# Editing a nanobody against ZapA from Sphingobium

The site considered here on ZapA, a bacterial cell division protein, poses a problem of mixed chemistry. Greasy and aromatic side chains share a largely helical surface with acids, bases and polar groups. A binder must cover the nonpolar parts while leaving the charged ones in contact with water or a suitable partner.

Target sequence: MAETSLQIAGRHYAIRCRDGEEAHLAHLASLIERKARLAQQNTPGLTEVRTLLFAALFLADELNDLKREVVGRQQSLALGEEEDESAAIAIEALAARIEKLRDRLVEPGADA

Starting nanobody (VHH, 112 residues): EVQLVESGGGLVQAGGSLRLSCVASGINSKLLAMAWYRQPPGNERDWVATILGRSISYADSVKGRFTVSRDNAKNTLYLQMNSLEPEDTATYYCWDLMREIWGQGTLVTVSS

Backbone model:
Amino acid sequence: MAETSLQIAGRHYAIRCRDGEEAHLAHLASLIERKARLAQQNTPGLTEVRTLLFAALFLADELNDLKREVVGRQQSLALGEEEDESAAIAIEALAARIEKLRDRLVEPGADA
Amino acid sequence: EVQLVESGGGLVQAGGSLRLSCVASGINSKLLAMAWYRQPPGNERDWVATILGRSISYADSVKGRFTVSRDNAKNTLYLQMNSLEPEDTATYYCWDLMREIWGQGTLVTVSS
């Protein structure tokens, strides 16, 4: 077992991982970091929780764009509408997950 | 600092169209996360539509009739309302999700 520190929007988050997973986690963290910085630059003064919330929402937005591109190609060959509902469900689930994280961060030292 | 000002409301007959504008002042960045709400007389504010990144979602009651667009060069959010019904009578507000600020509202009255 190993531990690595992820840096997102100027904060460090310790996370346990298997040996050799550090680079993969760092890459994922860099994707989050880019969206977190976008939120901070757009809206100075965001709290940690809201910075992560909007980072997640912008990532989910990008996922929706990618899913629409794939669905559009499939619809040129066949008909289907379930992808929009799937994306909406995923966004709502992510938002609910972020709210639970926010509730846990009401106290210092809550899980990341 | 940042203020939102809605305009374009008025009296219109059922079946008519209106285009609402929401101009953001005091901001030099993109309008990344914006929404339209409406408050019918004597009722609570109801969600109408949200634009977040490139994603746009609508309340079921307005789908196909209302269209949201954004002009970041003018710091303006638009709501195109077609096929208006008396039930659309409300004060319409824009909302900045990240900054958590409301506009002052613009009244739309749809007569039968």

All structures and binding changes described here are computed, and none has been measured at the bench. Residues are numbered sequentially along each chain, with no antibody numbering scheme. Each design makes one edit to the binder and is compared with the current lead, which at first is the starting nanobody.

## 1. Design M98Y

M98, in CDR3, lies against target A39, T43, F54 and F58, and its backbone hydrogen-bonds to target R50. Swap in M98Y and the nanobody ends up a much weaker binder in the prediction. The variant has no reliable placement on the target, so its contacts cannot be read. A flexible methionine probably fits a space that cannot take a broad, rigid ring. The edit is dropped.

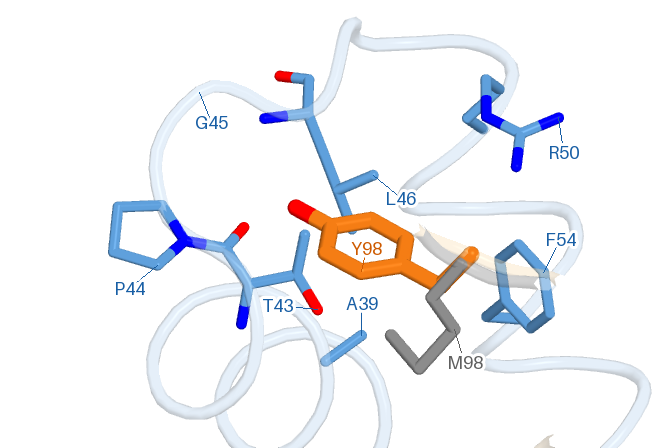
M98Y overlaid on the earlier pose near target A39, T43, R50 and F54, with the old side chain gray, the new one orange and target residues blue. In every panel, a dashed line is a polar contact in that particular model; the text counts only contacts that most of the models share.

## 2. Design S55E

S55, in CDR2, hydrogen-bonds to target D61 through both backbone and side chain. With the edit S55E, the computed outcome for binding is a steep decline. No dependable pose emerges. Glutamate would bring bulk and negative charge next to an aspartate, a likely source of crowding and repulsion. The lead is unchanged.

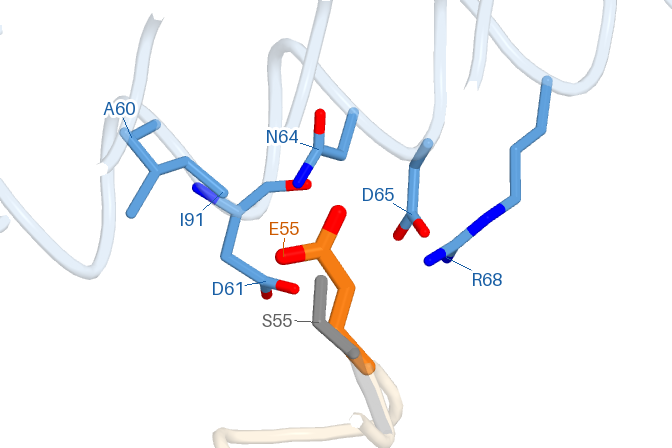
S55E overlaid on the earlier pose near target D61, N64, D65 and R68.

## 3. Design G53R

G53, in CDR2, only grazes target D61. On this prediction, G53R would make binding stronger. The arginine rests against target L38 and F58, despite lying near the like charge of target K35. The binder repositions, and its S29 gains a hydrogen bond to the backbone of target N42. Covering nonpolar surface that glycine cannot reach may help, though that effect cannot be separated from the movement. G53R becomes the current lead.

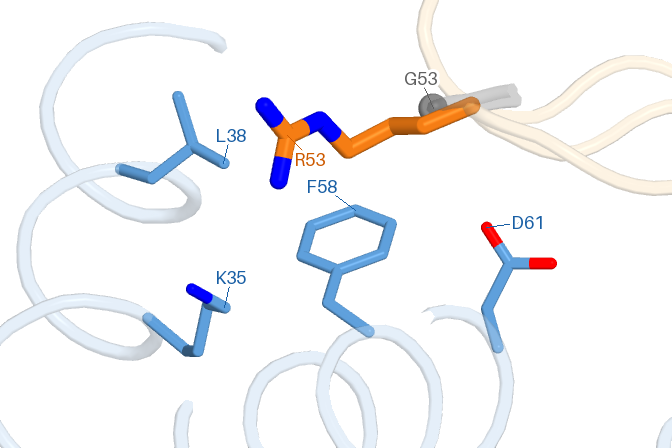
G53R with target K35, L38, F58 and D61.

## 4. Design L97K

L97, in CDR3, contacts target F54 and makes a backbone hydrogen bond to target R50. L97K leaves the binder's predicted hold on the target looser than the lead's. Lysine keeps both contacts, but the pose moves: binder R53 gains a salt bridge to target D61, while binder R99 loses a hydrogen bond to target N42. A charged side chain is probably a poorer cover than leucine for an aromatic ring near an arginine. L97 stays.

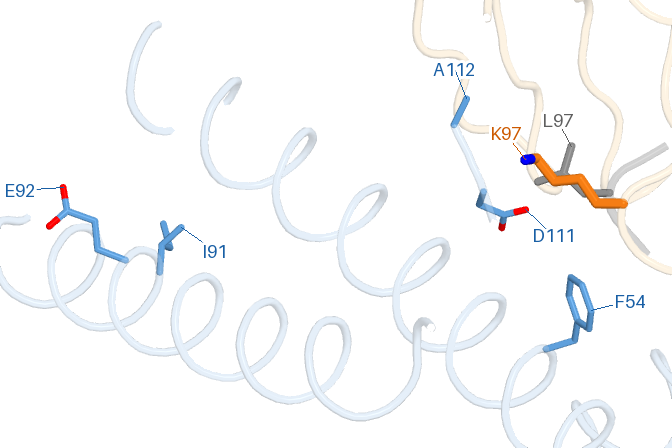
L97K with target F54, I91 and E92.

## 5. Design R54Q

In the lead, R54 of CDR2 forms a salt bridge with target D65 and a backbone hydrogen bond to target D61. With R54Q, the binder may well bind less avidly, according to the calculation. Glutamine scarcely reaches either aspartate. In the altered pose, binder R53 gains a salt bridge to D61 and a hydrogen bond to the backbone of target F58, without making up the loss. This acidic patch appears to favor a positive charge at position 54, and R54 is retained.

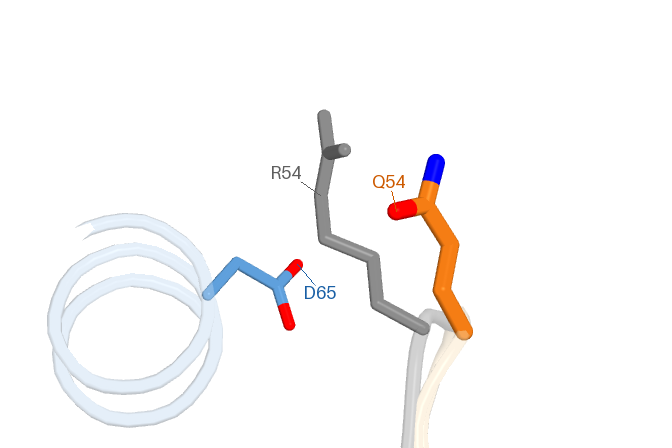
R54Q beside target D65, with the old binder overlaid on the new pose.

## 6. Design E100P

E100, in CDR3, lies along target R50 and forms a salt bridge with it. Swap in E100P and the modelled binder ends up far weaker. Proline makes only marginal contact with R50, the pose changes, and binder R99 loses a hydrogen bond to target N42. Proline's side chain offers the arginine no polar partner, and its ring may also distort the loop. The edit is discarded.

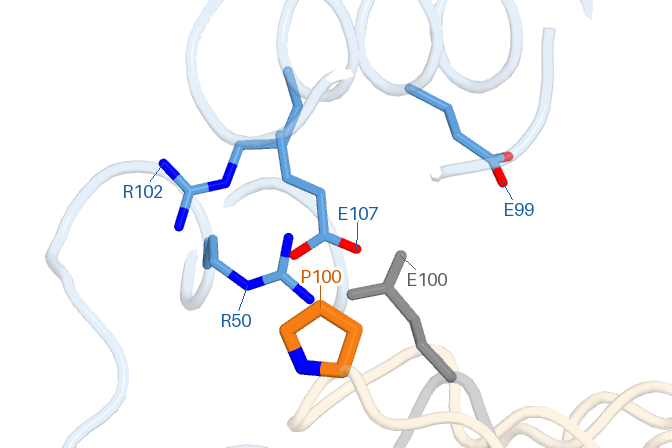
E100P with target R50, E99 and R102.

## 7. Design R99L

R99, in CDR3, hydrogen-bonds to both the backbone and the side chain of target N42. The edit R99L brings a sharp decline in predicted binding. Leucine touches target T43 but cannot replace those bonds. As the binder moves, its S29 loses hold of N42 and its M98 loses the backbone bond to target R50. The spread of these losses suggests that R99 helps seat both CDR1 and CDR3. It stays in the lead.

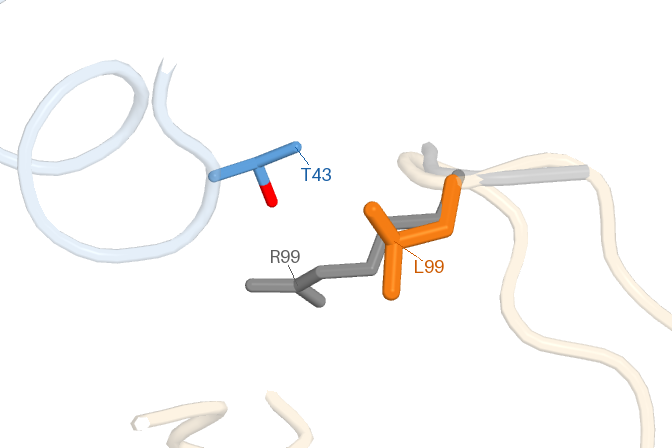
R99L beside target T43, with the old binder overlaid on the new pose.

## 8. Design S57N

S57, in CDR2, has no persistent contact with the target. On this prediction, S57N would make binding about the same. Asparagine also finds no lasting partner, although the pose shifts. A small neutral polar residue probably serves as well as serine at this peripheral position. The lead keeps S57.

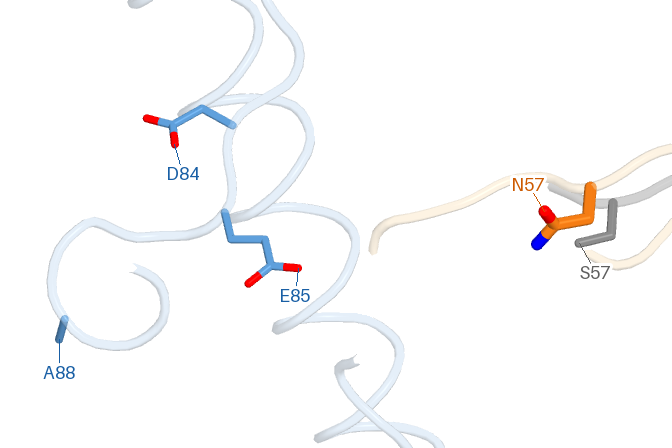
S57N with target D84, E85 and A88.

## 9. Design E100Q

This edit removes the charge of E100, the salt-bridge partner of target R50, while preserving its shape. E100Q leaves the computed hold on the target essentially as it was. Glutamine still lies along R50 and hydrogen-bonds to it. Set beside the proline result, this suggests that a well-placed hydrogen-bond acceptor is enough and a full charge is optional. With no gain, the edit is not carried forward.

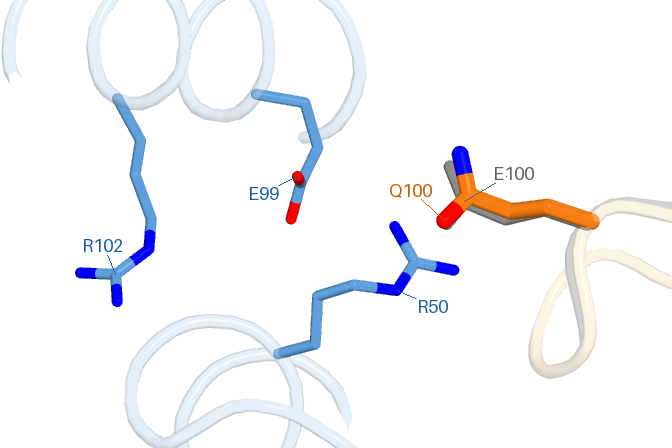
E100Q with target R50, E99 and R102.

## 10. Design S57K

Here S57, which has no steady target partner, gives way to a long, positive side chain. With S57K, the binder is expected to bind less avidly. Lysine just brushes target E83, and the binder settles differently. The contacts do not explain the loss, particularly since asparagine also moves the pose at no apparent cost. S57 is kept.

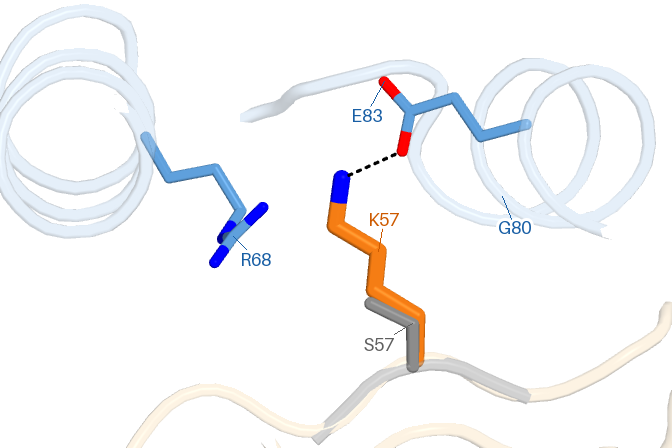
S57K near target R68, G80 and E83, with the old binder overlaid on the new pose.

## 11. Design R53L

Binder R53 rests on target L38 and F58, close to the positive charge of target K35. Swap in R53L and the result is a weaker predicted binder. Leucine still contacts L38 and F58, in a shifted pose, and removes the like-charge pairing. The contacts therefore give no clear reason for the decline, but they suggest that nonpolar cover alone does not account for arginine's benefit. R53 remains.

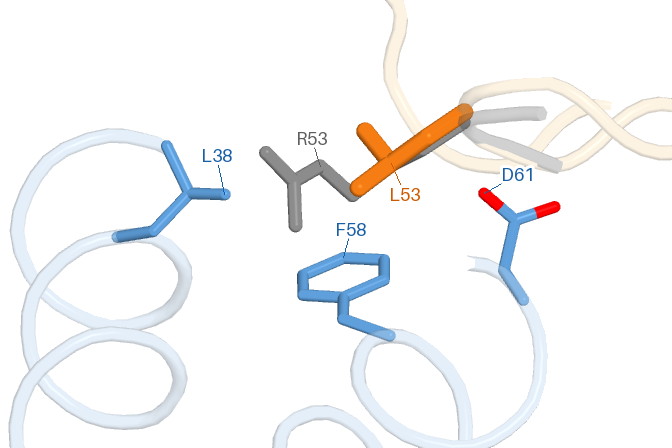
R53L with target L38, F58 and D61, the old binder overlaid on the new pose.

## 12. Design S55G

This edit removes the side chain of S55, which hydrogen-bonds to target D61 alongside its own backbone. For S55G, the computed outcome for binding is an improvement. Glycine keeps the backbone bond, and the pose adjusts. Giving up a hydrogen bond may be worthwhile if extra room or backbone freedom lets CDR2 sit better against D61, a reading consistent with the large loss from glutamate. The current lead is now G53R/S55G.

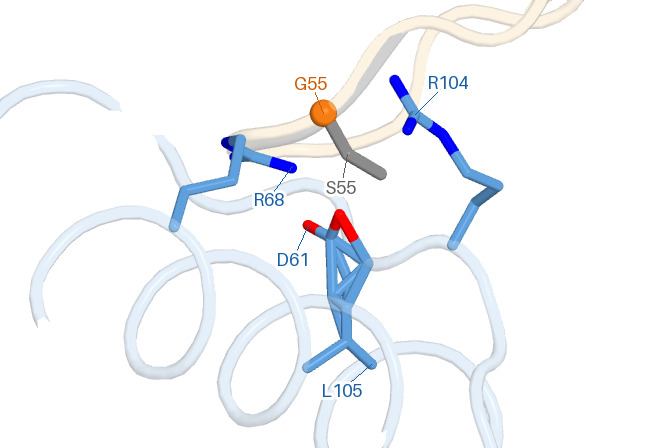
S55G with target D61 and R68, the old binder overlaid on the new pose.

## 13. Design R54K

In the new lead, R54 contacts target E62, forms a salt bridge with target D65 and bonds to target D61 through its backbone. On this prediction, R54K would make no real difference to binding. The pose shifts, and lysine keeps the backbone bond and lies against D61 and D65 without a defined salt bridge. Since neutral glutamine fares worse, a long positive side chain seems to matter more than one exact pairing. The lead keeps R54.

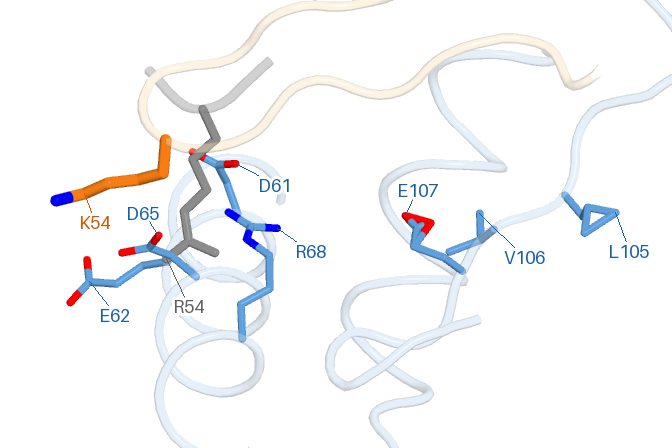
R54K with target D61, E62, D65 and R68.

## 14. Design L32I

L32, in CDR1, nestles against target L38, N42 and F58. L32I leaves the modelled grip on the target much as it was. Isoleucine touches the same residues, and binder R99 picks up a contact with target T43. The patch apparently accepts either branching pattern in a nonpolar side chain of this size. The edit is not adopted.

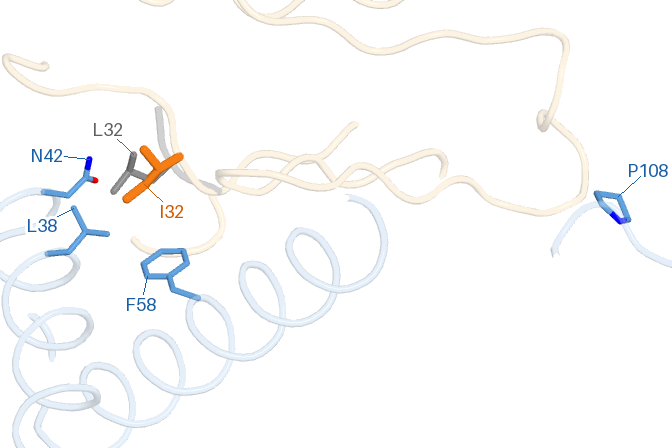
L32I with target L38, N42 and F58.

## 15. Design K30M

K30, in CDR1, hydrogen-bonds to target N42 through its backbone. With K30M, the binder is predicted to bind about as before. Methionine preserves that bond, which probably explains why the lysine's charge can be spared. The lead is unchanged.

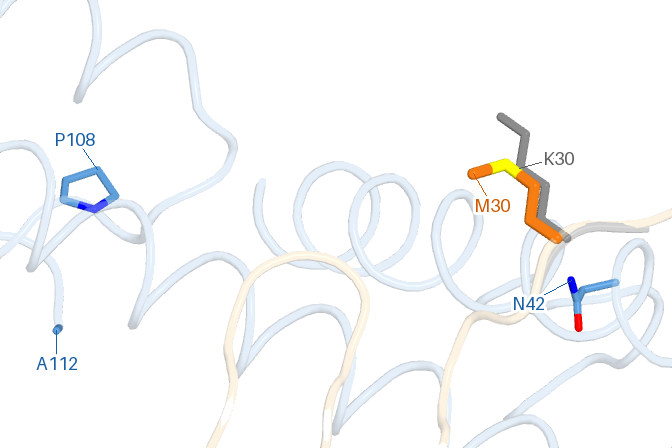
K30M with target N42, P108 and A112.

## 16. Design S29T

S29, in CDR1, sits against target N42 and hydrogen-bonds to its backbone. Swap in S29T and the binder ends up, by calculation, on a par with the lead. Threonine keeps both interactions, and binder R99 gains a contact with target T43. The shared hydroxyl likely does the work, with the added methyl simply tolerated. S29 stays.

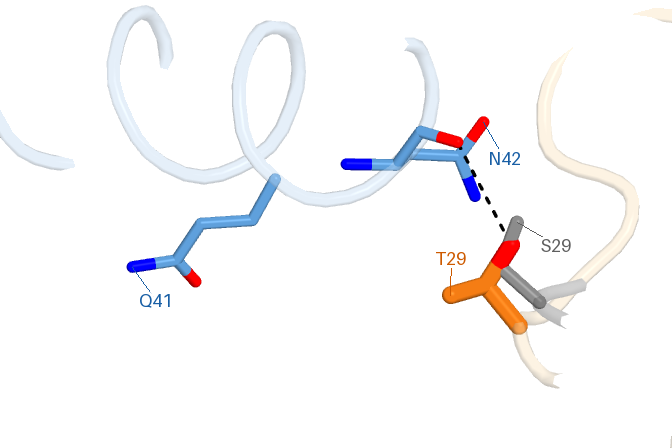
S29T with target Q41 and N42.

## 17. Design R53P

Binder R53 lies on target L38 and F58 near K35, and in this lead it also makes a backbone hydrogen bond to target D61. After the edit R53P, predicted binding shows no clear change. Proline keeps only the F58 contact. In the shifted pose, however, binder R54 gains a salt bridge to target E62 and binder M98 reaches target N42, which may compensate. Position 53 thus needs no positive charge in this lead, and may act partly through loop shape. Leucine was tested before S55G, so the two replacements are not directly comparable. R53 is retained.

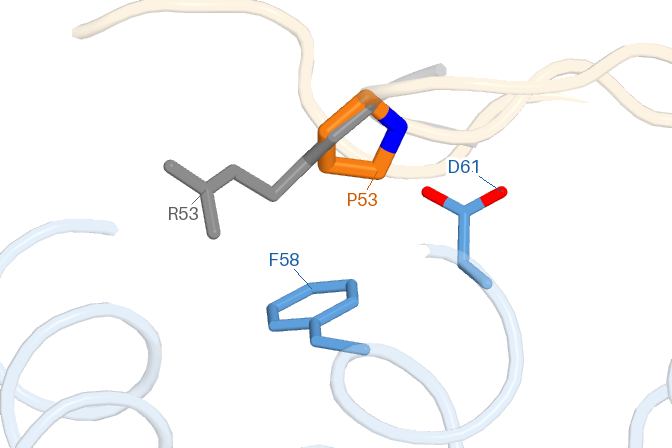
R53P with target F58 and D61, the old binder overlaid on the new pose.

## 18. Design E100Y

The salt-bridging E100, which lies along target R50, is replaced by an aromatic residue. On this prediction, E100Y would make binding weaker. Tyrosine rests against R50 in a shifted pose but forms no hydrogen bond or salt bridge with it. Across glutamate, glutamine, tyrosine and proline, a polar bond to R50 is the likeliest feature separating the favored residues from the rest. The edit is dropped.

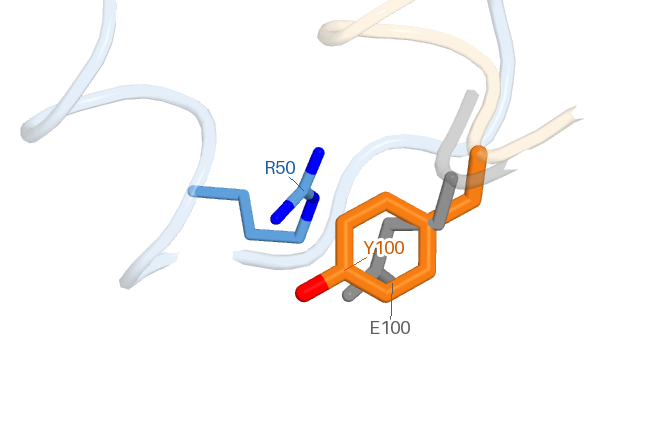
E100Y with target R50.

## The final design and what the target wants

The best design is G53R/S55G, with both edits in CDR2. It is predicted to bind far better than the starting nanobody, although its modelled interface is only moderately certain.

Final sequence: EVQLVESGGGLVQAGGSLRLSCVASGINSKLLAMAWYRQPPGNERDWVATILRRGISYADSVKGRFTVSRDNAKNTLYLQMNSLEPEDTATYYCWDLMREIWGQGTLVTVSS

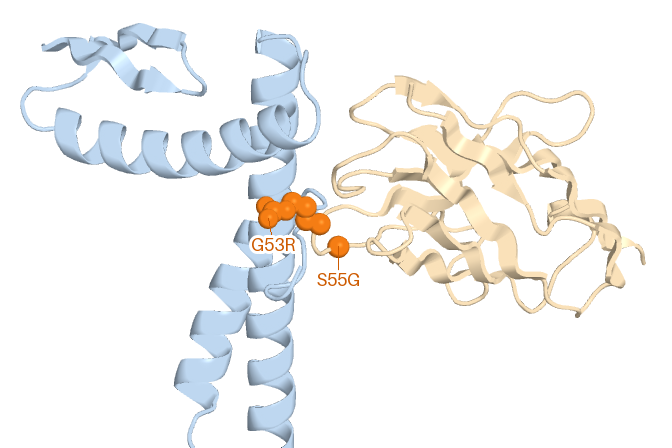
The final complex, with the target pale blue, the binder pale orange and side chains that differ from the start shown as orange spheres.

The predictions favor nonpolar cover over target L38, F54 and F58: leucine or isoleucine at binder position 32, leucine at 97 and methionine at 98. Around this patch, they favor satisfying the target's polar groups. N42 takes hydrogen bonds from R99, a hydroxyl-bearing residue at 29 and the backbone at 30. R50 takes backbone bonds from 97 and 98, along with glutamate or glutamine at 100.

At the acidic patch formed by target D61, E62 and D65, the predictions favor CDR2 backbone bonds to D61, arginine or lysine at 54, and glycine at 55. Position 53, over target F58, does better with arginine than with glycine or leucine, and accepts proline alongside G55.

The largest predicted losses come from tyrosine at 98, glutamate at 55, leucine at 99 and proline at 100. Also to be avoided, on these predictions, are lysine at 57 or 97, glutamine at 54 and tyrosine at 100.